Engineer: The target is a tyrosine-type recombinase/integrase from Streptomyces, possibly a single domain of it: MSTLVSRSATAVSTERHDPRDDWPDEARALADHLAEFYGDADPLPTIAGGWVARQKSRHTRRAYVRTFKSWEQYARRSKIHPLQAKLPLADAYAKHLAKTPTRNGKPPAETTQTQALAAAGSFYTYAARLQAVDTNPFAAVNRPYVDPDYSPTEGLTEAEMDRLIETARDWAPRSYALVMLLYLTGARIDEILTLNADQLGYDRGHRTLPLRQKGGKRRPAPVPPIALDALLSYLDGRTTEALFITASGRRWTQPEVWKHLRVLARRAGIPQAATIKPHTLRHQFITDSLADPNTKLQDVQDAVSHSDPRTTQRYNRRRGMLDNHPAYGLAAKLAGRLQAESGESG

The starting minibinder is: SRDEEKEEILAEYRRTLNELLEELEEDGDPDESLDELEDAFFKFAGEYEERFGGDNLIGPFAKLWSRFYNLVQELADERDRRRRRRR

Folding the sequences together gives this model.
Amino acid sequence: MSTLVSRSATAVSTERHDPRDDWPDEARALADHLAEFYGDADPLPTIAGGWVARQKSRHTRRAYVRTFKSWEQYARRSKIHPLQAKLPLADAYAKHLAKTPTRNGKPPAETTQTQALAAAGSFYTYAARLQAVDTNPFAAVNRPYVDPDYSPTEGLTEAEMDRLIETARDWAPRSYALVMLLYLTGARIDEILTLNADQLGYDRGHRTLPLRQKGGKRRPAPVPPIALDALLSYLDGRTTEALFITASGRRWTQPEVWKHLRVLARRAGIPQAATIKPHTLRHQFITDSLADPNTKLQDVQDAVSHSDPRTTQRYNRRRGMLDNHPAYGLAAKLAGRLQAESGESG
Amino acid sequence: SRDEEKEEILAEYRRTLNELLEELEEDGDPDESLDELEDAFFKFAGEYEERFGGDNLIGPFAKLWSRFYNLVQELADERDRRRRRRR
């Protein structure tokens, strides 16, 4: 067919516009997939595609497609058309989800089951609004309780963090100083990389670096003894140029640091090495500091200089900020672990 | 009850985290999403501490933050792998 037939000459063909042409890719792909099983005349492909197309988030669209395919396959194996499904089949599917082992032989996580049942429920709410079904068969299905504390994913373990630090120490003084500063200050990478060597200072008994916040203000970040030793060893008397430099003397850049952190993590045997970022160390500073029940949330928030609508009271707390800074407790625990492991090459 | 109020804050936090993840799926910037996850942590953990007093804050809020942090990183990595395969 010619690409640009005149609109007046093909008015009938414009009335045959397929609404699926305006759908996101995920919705169109699901409808095409279902049509291979049910046929183009069956209402299910269009209803399911339209349901997915209504979701604004691509993540939600992909999750709905994945979970709907699971449900549809179960219904098809049971020889029941999805638009004819009733509560007994939905109940059986819920029990099937709970009993089907993962590749490791364990039941699937309750969060996964809850998401699958919610997706199926969402589909039938939509189908009922189109009068394609009389009721939502998932409306009364018992769902497992989702425990918000049950999460299999976490940041680096203590052992992984220790191996990263040891790997950086064995690699180069620059690597060790960088990792120690990022971990023990919680600073963003740009806050560290914009520093110059002559900014290592002193404030009321603390060795400090003046981290730049949004808006141009600075906050002092203390440099605990173990991080100070790493930094001074790297500097080796240098007081000029950027704090962190390349071999040619130019400022080390964020992409270069990112690549280097992934190399260190891979060498340290960290399973998620490909996804490690400078933010990983800031996240780890915050969570490791808060693992100590004596560390106050506000002290950690002040340490990382987070924007907070409640900042008006921050000025009254600044007198103790350096003395109460979580970096010192975290550094002392780290120093004890590193000495006990005897992994030090010095 | 007091326990129900605590769980309501956590449920609202989880909903907020899911909304942030959904926004990332609409071609959001992963680095901006990580900042928003951190903002949400301090906002909700701060509200919890203010209302119920100082308890250990490594518990449910930090675990949810860590979980969603990893999800954002996994999505960003998938985007990078797909771009490399298309070259």

Analyst: All the structures and binding changes here are computed predictions, not measurements.

Engineer: With the starting binder as the reference, what does Leu57→Ala do?

Analyst: Predicted affinity is about the same, so the reference stays. The pose shifts, but neither side chain at this spot in the binder's third helix makes steady contact with the target.

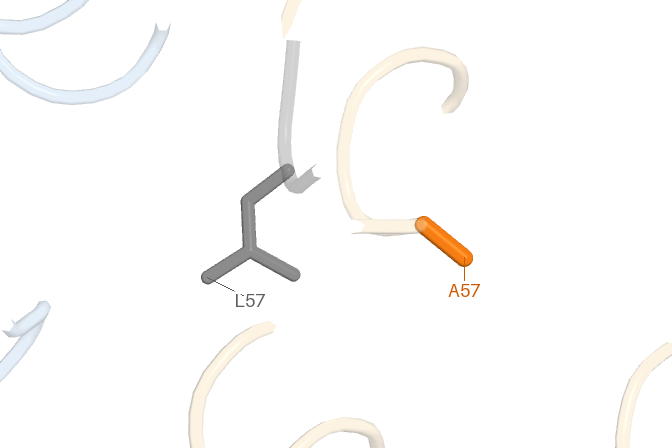
Leu57→Ala, with the old side chain gray and the new one orange; target residues would be blue, but none is close enough to draw. Throughout, dashed lines are the polar contacts of just the one model drawn; the text follows the consensus of the predictions, so the two can differ.

Engineer: What about Leu64→Phe, in the same helix?

Analyst: It is a poorer predicted binder and is dropped. Leu64 has no steady target contact, yet the variant cannot be placed with confidence. The contacts don't explain this, though the larger ring may disturb the binder's own packing.

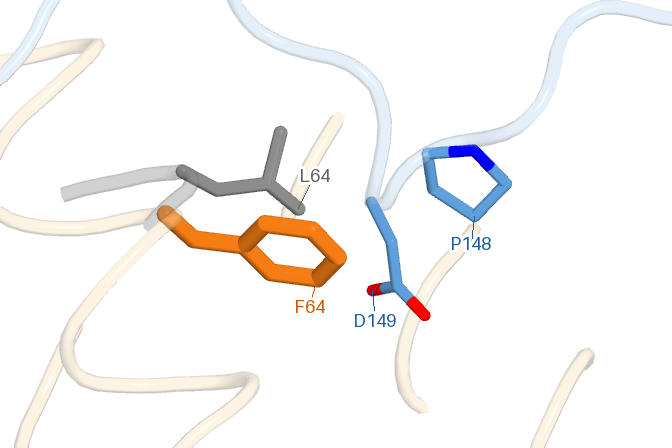
Leu64→Phe, laid onto the reference pose, with target Pro148 and Asp149.

Engineer: And Asp35→Thr, in the second helix?

Analyst: That is predicted to be harmless, but brings no gain and isn't kept. Neutral threonine gives up the salt bridge to target Arg188, and binder Asn70 slips off target Thr153. The bridge seems dispensable, perhaps because binder Glu38 also pairs with Arg188 in the reference.

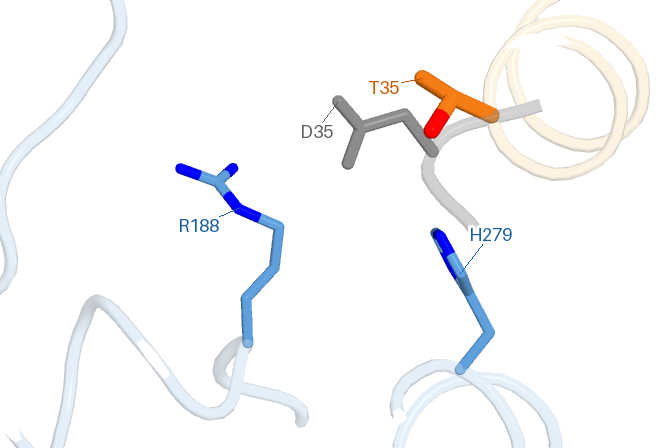
Asp35→Thr, with target Arg188 and His279.

Engineer: How does Leu21→Ile fare, in the first helix?

Analyst: The modelled interface is no better or worse, and leucine stays. Neither isomer holds a contact with the target, although the shifted pose brings binder Trp65 against target Thr287.

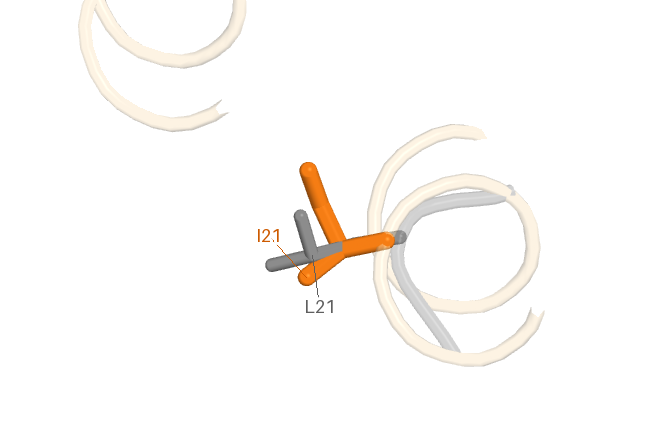
Leu21→Ile, with no target residue close enough to draw.

Engineer: What happens with Phe41→Ile/Phe42→Met?

Analyst: Predicted affinity is far lower, and the pair is rejected. In the second helix, Phe41 rests on target Leu290 and Leu297, while Phe42 lies against target Ile286, Leu297, Gln301, Val304 and His306. The variant has no reliable pose. Its side chains are still hydrophobic, so this largely nonpolar patch probably needs the size or flat shape of a ring, though we can't tell which substitution does the damage.

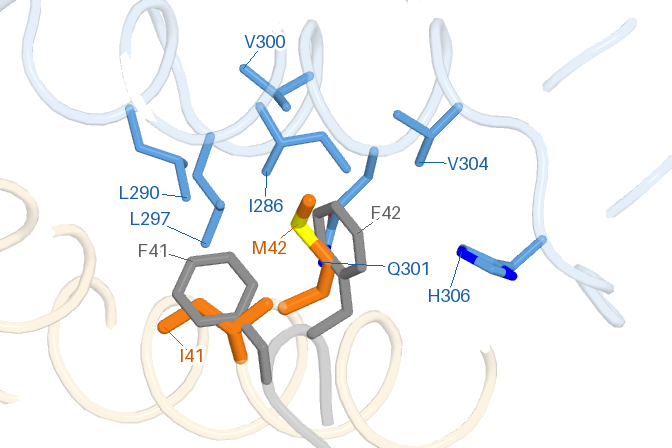
Phe41→Ile/Phe42→Met, with target residues including Ile286, Leu290, Leu297 and Val304.

Engineer: What about Glu26→Asn/Pro60→Glu, in the first and third helices?

Analyst: Together they are predicted to be neutral and are not adopted. Neither original residue has a steady target contact, nor does Glu60, and Asn26 only grazes target Gln55 and Tyr64. As the pose shifts, binder Arg67 forms a salt bridge with target Glu110 and binder Leu71 packs against it, while binder Asn70 leaves target Thr153.

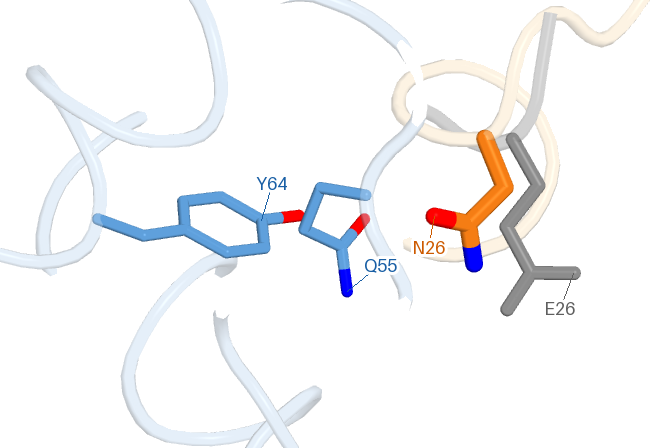
Glu26→Asn, with target Gln55 and Tyr64.

Engineer: And Ala45→Asp, in the second helix?

Analyst: It is expected to reduce affinity sharply, so alanine stays. Ala45 lightly touches target Leu297, at the edge of the patch under the binder's phenylalanines. With aspartate, no confident placement emerges. A likely reason is that a carboxylate pressed against leucine loses water and finds no polar partner.

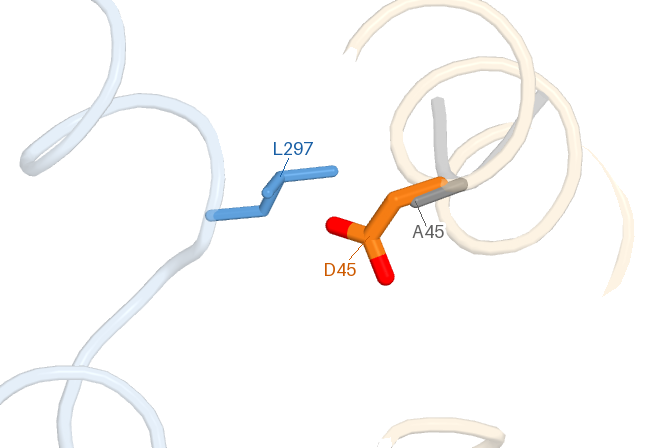
Ala45→Asp, laid onto the reference pose, with target Leu297.

Engineer: What does its neighbour do with Gly46→Ser?

Analyst: Predicted affinity holds level, and the reference stands. Glycine brushes target Leu297, and serine brushes both that residue and target Gln301, while binder Phe41 loses its contact with Leu297. There appears to be room for a small, uncharged side chain.

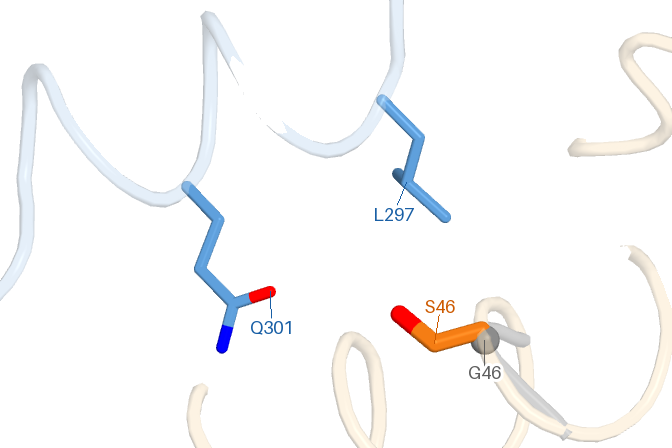
Gly46→Ser, with target Leu297 and Gln301.

Engineer: How about Leu57→Phe?

Analyst: It too is predicted to be harmless, and isn't retained. The pose moves, but the ring finds no lasting target contact. As with alanine, size seems to matter little here.

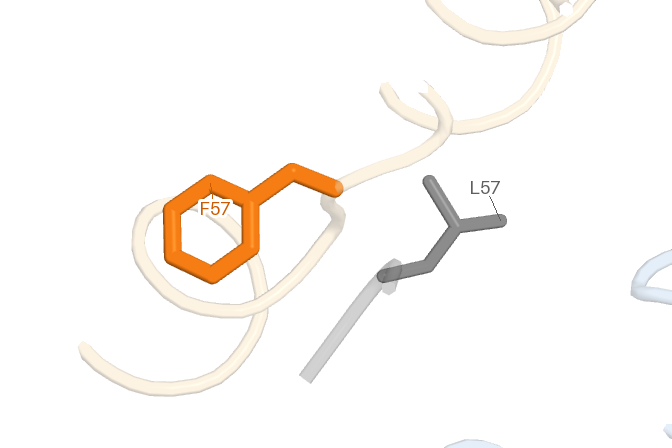
Leu57→Phe, with no target residue within drawing range.

Engineer: And Glu50→Leu/Leu57→Gln?

Analyst: The design is an equivalent predicted binder, so nothing carries forward. The second helix loses a charge and the third gains a polar group, but neither position engages the target before or after, which probably explains the tolerance.

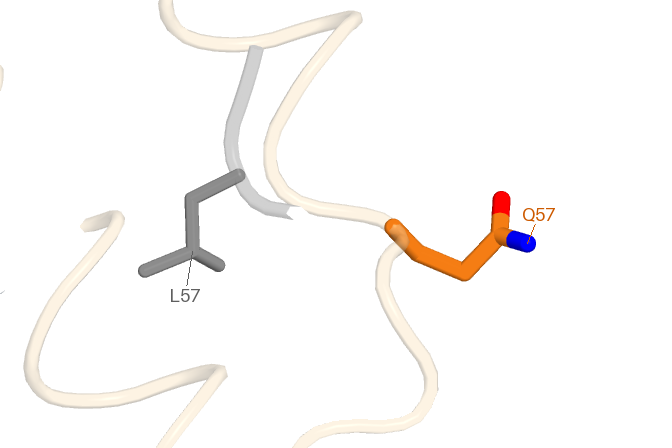
Leu57→Gln, with no target residue near enough to show.

Engineer: What does Pro60→Arg do?

Analyst: It is expected to leave affinity much as it is, and proline remains. Like proline, arginine finds no steady partner on the target. The pose shifts and binder Asn70 again parts from target Thr153, with no apparent cost.

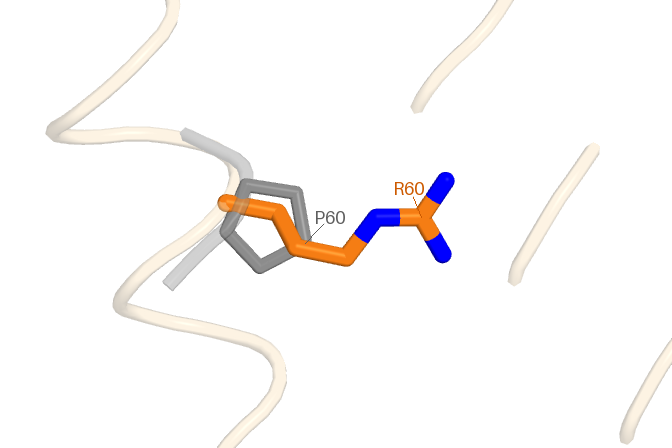
Pro60→Arg, with no target residue close enough to draw.

Engineer: What about Ser66→Ala, in the third helix?

Analyst: The modelled interface holds steady, and the reference is unchanged. Removing the hydroxyl removes a hydrogen bond to target His283, while alanine still packs against target Glu154. That bond seems to contribute little.

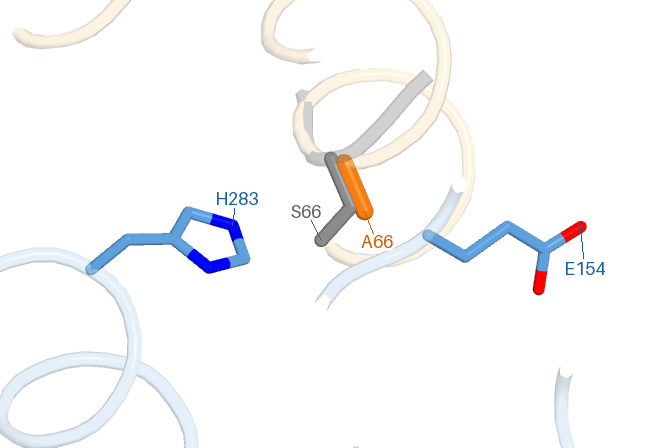
Ser66→Ala, with target Glu154 and His283.

Engineer: And Asp55→Arg/Trp65→Phe, both in that helix?

Analyst: This is a better predicted binder and becomes the reference. Asp55 has no steady target contact, whereas the long arginine hydrogen-bonds to the backbone of target Leu290, Asp292 and Thr295 and leans on target Pro293. Phe65 keeps tryptophan's packing on target His283 and Ile286 and adds Thr287.

The pose shifts too. Binder Asp35 gains a salt bridge to target Lys214, while binder Phe41 leaves target Leu297 and binder Tyr69 loses its hydrogen bond to the backbone of target Thr280. This design alone can't assign the credit.

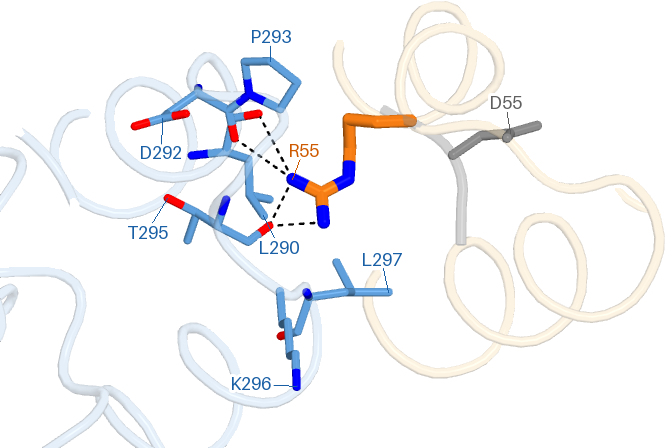
Asp55→Arg, with target residues including Leu290, Asp292, Pro293 and Thr295.

Engineer: From there, what does Arg55→Met/Tyr69→Ile do?

Analyst: Predicted affinity barely moves, so the reference is kept. Methionine cannot make arginine's hydrogen bonds and only skims target Leu290 and Pro293. Tyr69, in the third helix, packs on target His279 and His283, and isoleucine retains just the latter. Neither the arginine nor the ring looks essential.

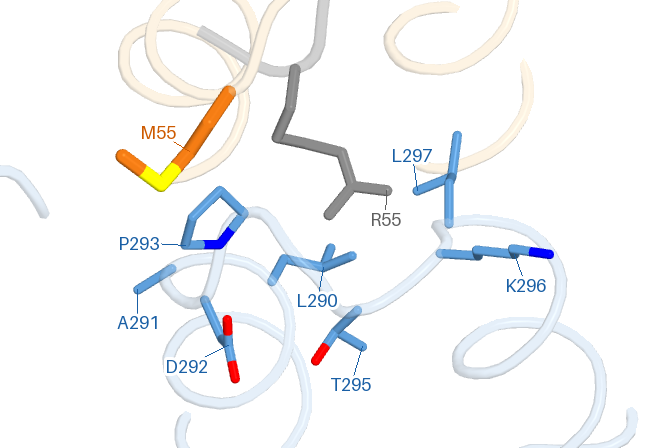
Arg55→Met, with target residues including Leu290 and Pro293.

Engineer: And the reversion Arg55→Asp by itself?

Analyst: It is predicted to be harmless, though with no gain Arg55 stays. Position 55 loses its target contacts, while binder Phe41 regains target Leu297 and binder Asp77 meets target Lys277. This design differs from the start only by Trp65→Phe, so that substitution probably accounts for the earlier improvement. The smaller ring may sit better against the target helix carrying His283, Ile286 and Thr287.

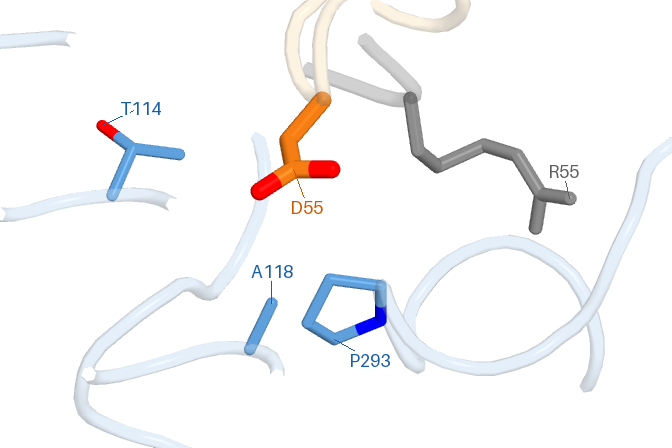
Arg55→Asp, with target Thr114, Ala118 and Pro293.

Engineer: How does Glu74→Val fare, further along the third helix?

Analyst: It is expected to enhance affinity, and this design is the new reference. Glutamate packs against target Lys277 without a salt bridge. Valine keeps that contact and adds target Thr111, so a compact nonpolar group may better suit threonine's methyl and lysine's hydrocarbon stem. The shifted pose could also contribute: binder Asn18 now hydrogen-bonds to target Arg143 and the backbone of Ala139, and binder Leu21 packs on Arg143.

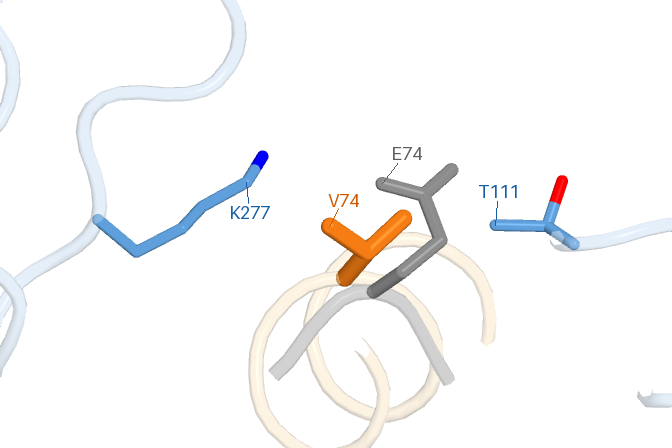
Glu74→Val, with target Thr111 and Lys277.

Engineer: What about Pro30→Leu/Gln73→Met?

Analyst: The modelled interface improves, and both substitutions are carried forward. In the second helix, Pro30 makes no steady target contact, but leucine reaches target Lys277. In the third, methionine keeps glutamine's packing on target Lys277 and His279 while giving up a hydrogen bond to the His279 backbone. More nonpolar cover around the lysine is a plausible cause, though the substitutions can't be separated.

Elsewhere, binder Asp77 gains a salt bridge to target Arg262 and binder Val74 reaches target Thr275, while a few contacts lapse, including binder Leu21 on target Arg143.

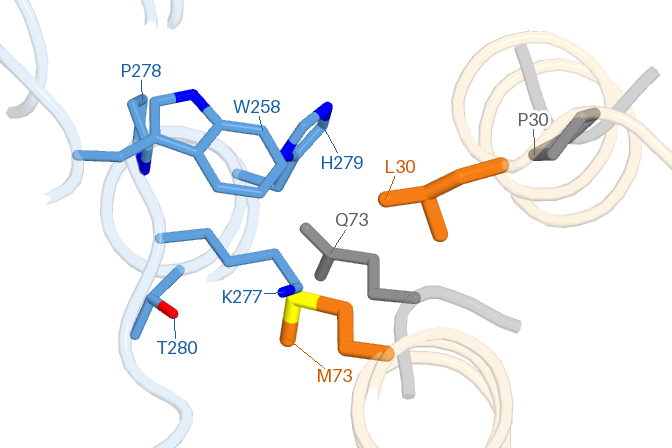
Pro30→Leu/Gln73→Met, with target residues including Lys277 and His279.

Engineer: Which design is best overall?

Analyst: That one, which carries Pro30→Leu/Asp55→Arg/Trp65→Phe/Gln73→Met/Glu74→Val. It is a far better predicted binder than the start, with a confidently modelled interface.

Its sequence is: SRDEEKEEILAEYRRTLNELLEELEEDGDLDESLDELEDAFFKFAGEYEERFGGRNLIGPFAKLFSRFYNLVMVLADERDRRRRRRR

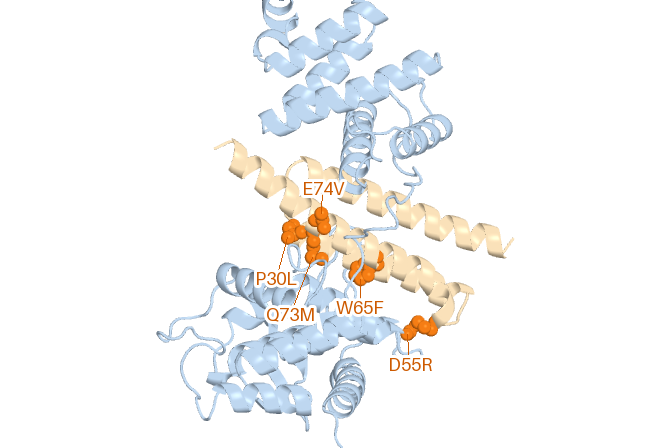
The whole final complex, with the target pale blue, the binder pale orange and the side chains that differ from the start as orange spheres.

Engineer: So what does this target want from a binder?

Analyst: The predictions favor well-fitted nonpolar packing. Keep binder Phe41 and Phe42 on the patch around target Leu290, Leu297 and Val304, with small, uncharged residues at binder positions 45 and 46. At binder position 65, they favor phenylalanine over tryptophan against target His283, Ile286 and Thr287. They also favor Val74 by target Thr111, and Leu30 with Met73, as a pair, around target Lys277.

The polar contacts of binder Asp35, Arg55 and Ser66 each look dispensable, and binder positions 57 and 60 tolerate varied side chains. The changes to avoid are replacing both phenylalanines at 41 and 42 with aliphatic residues, putting aspartate at 45, and enlarging Leu64 to phenylalanine.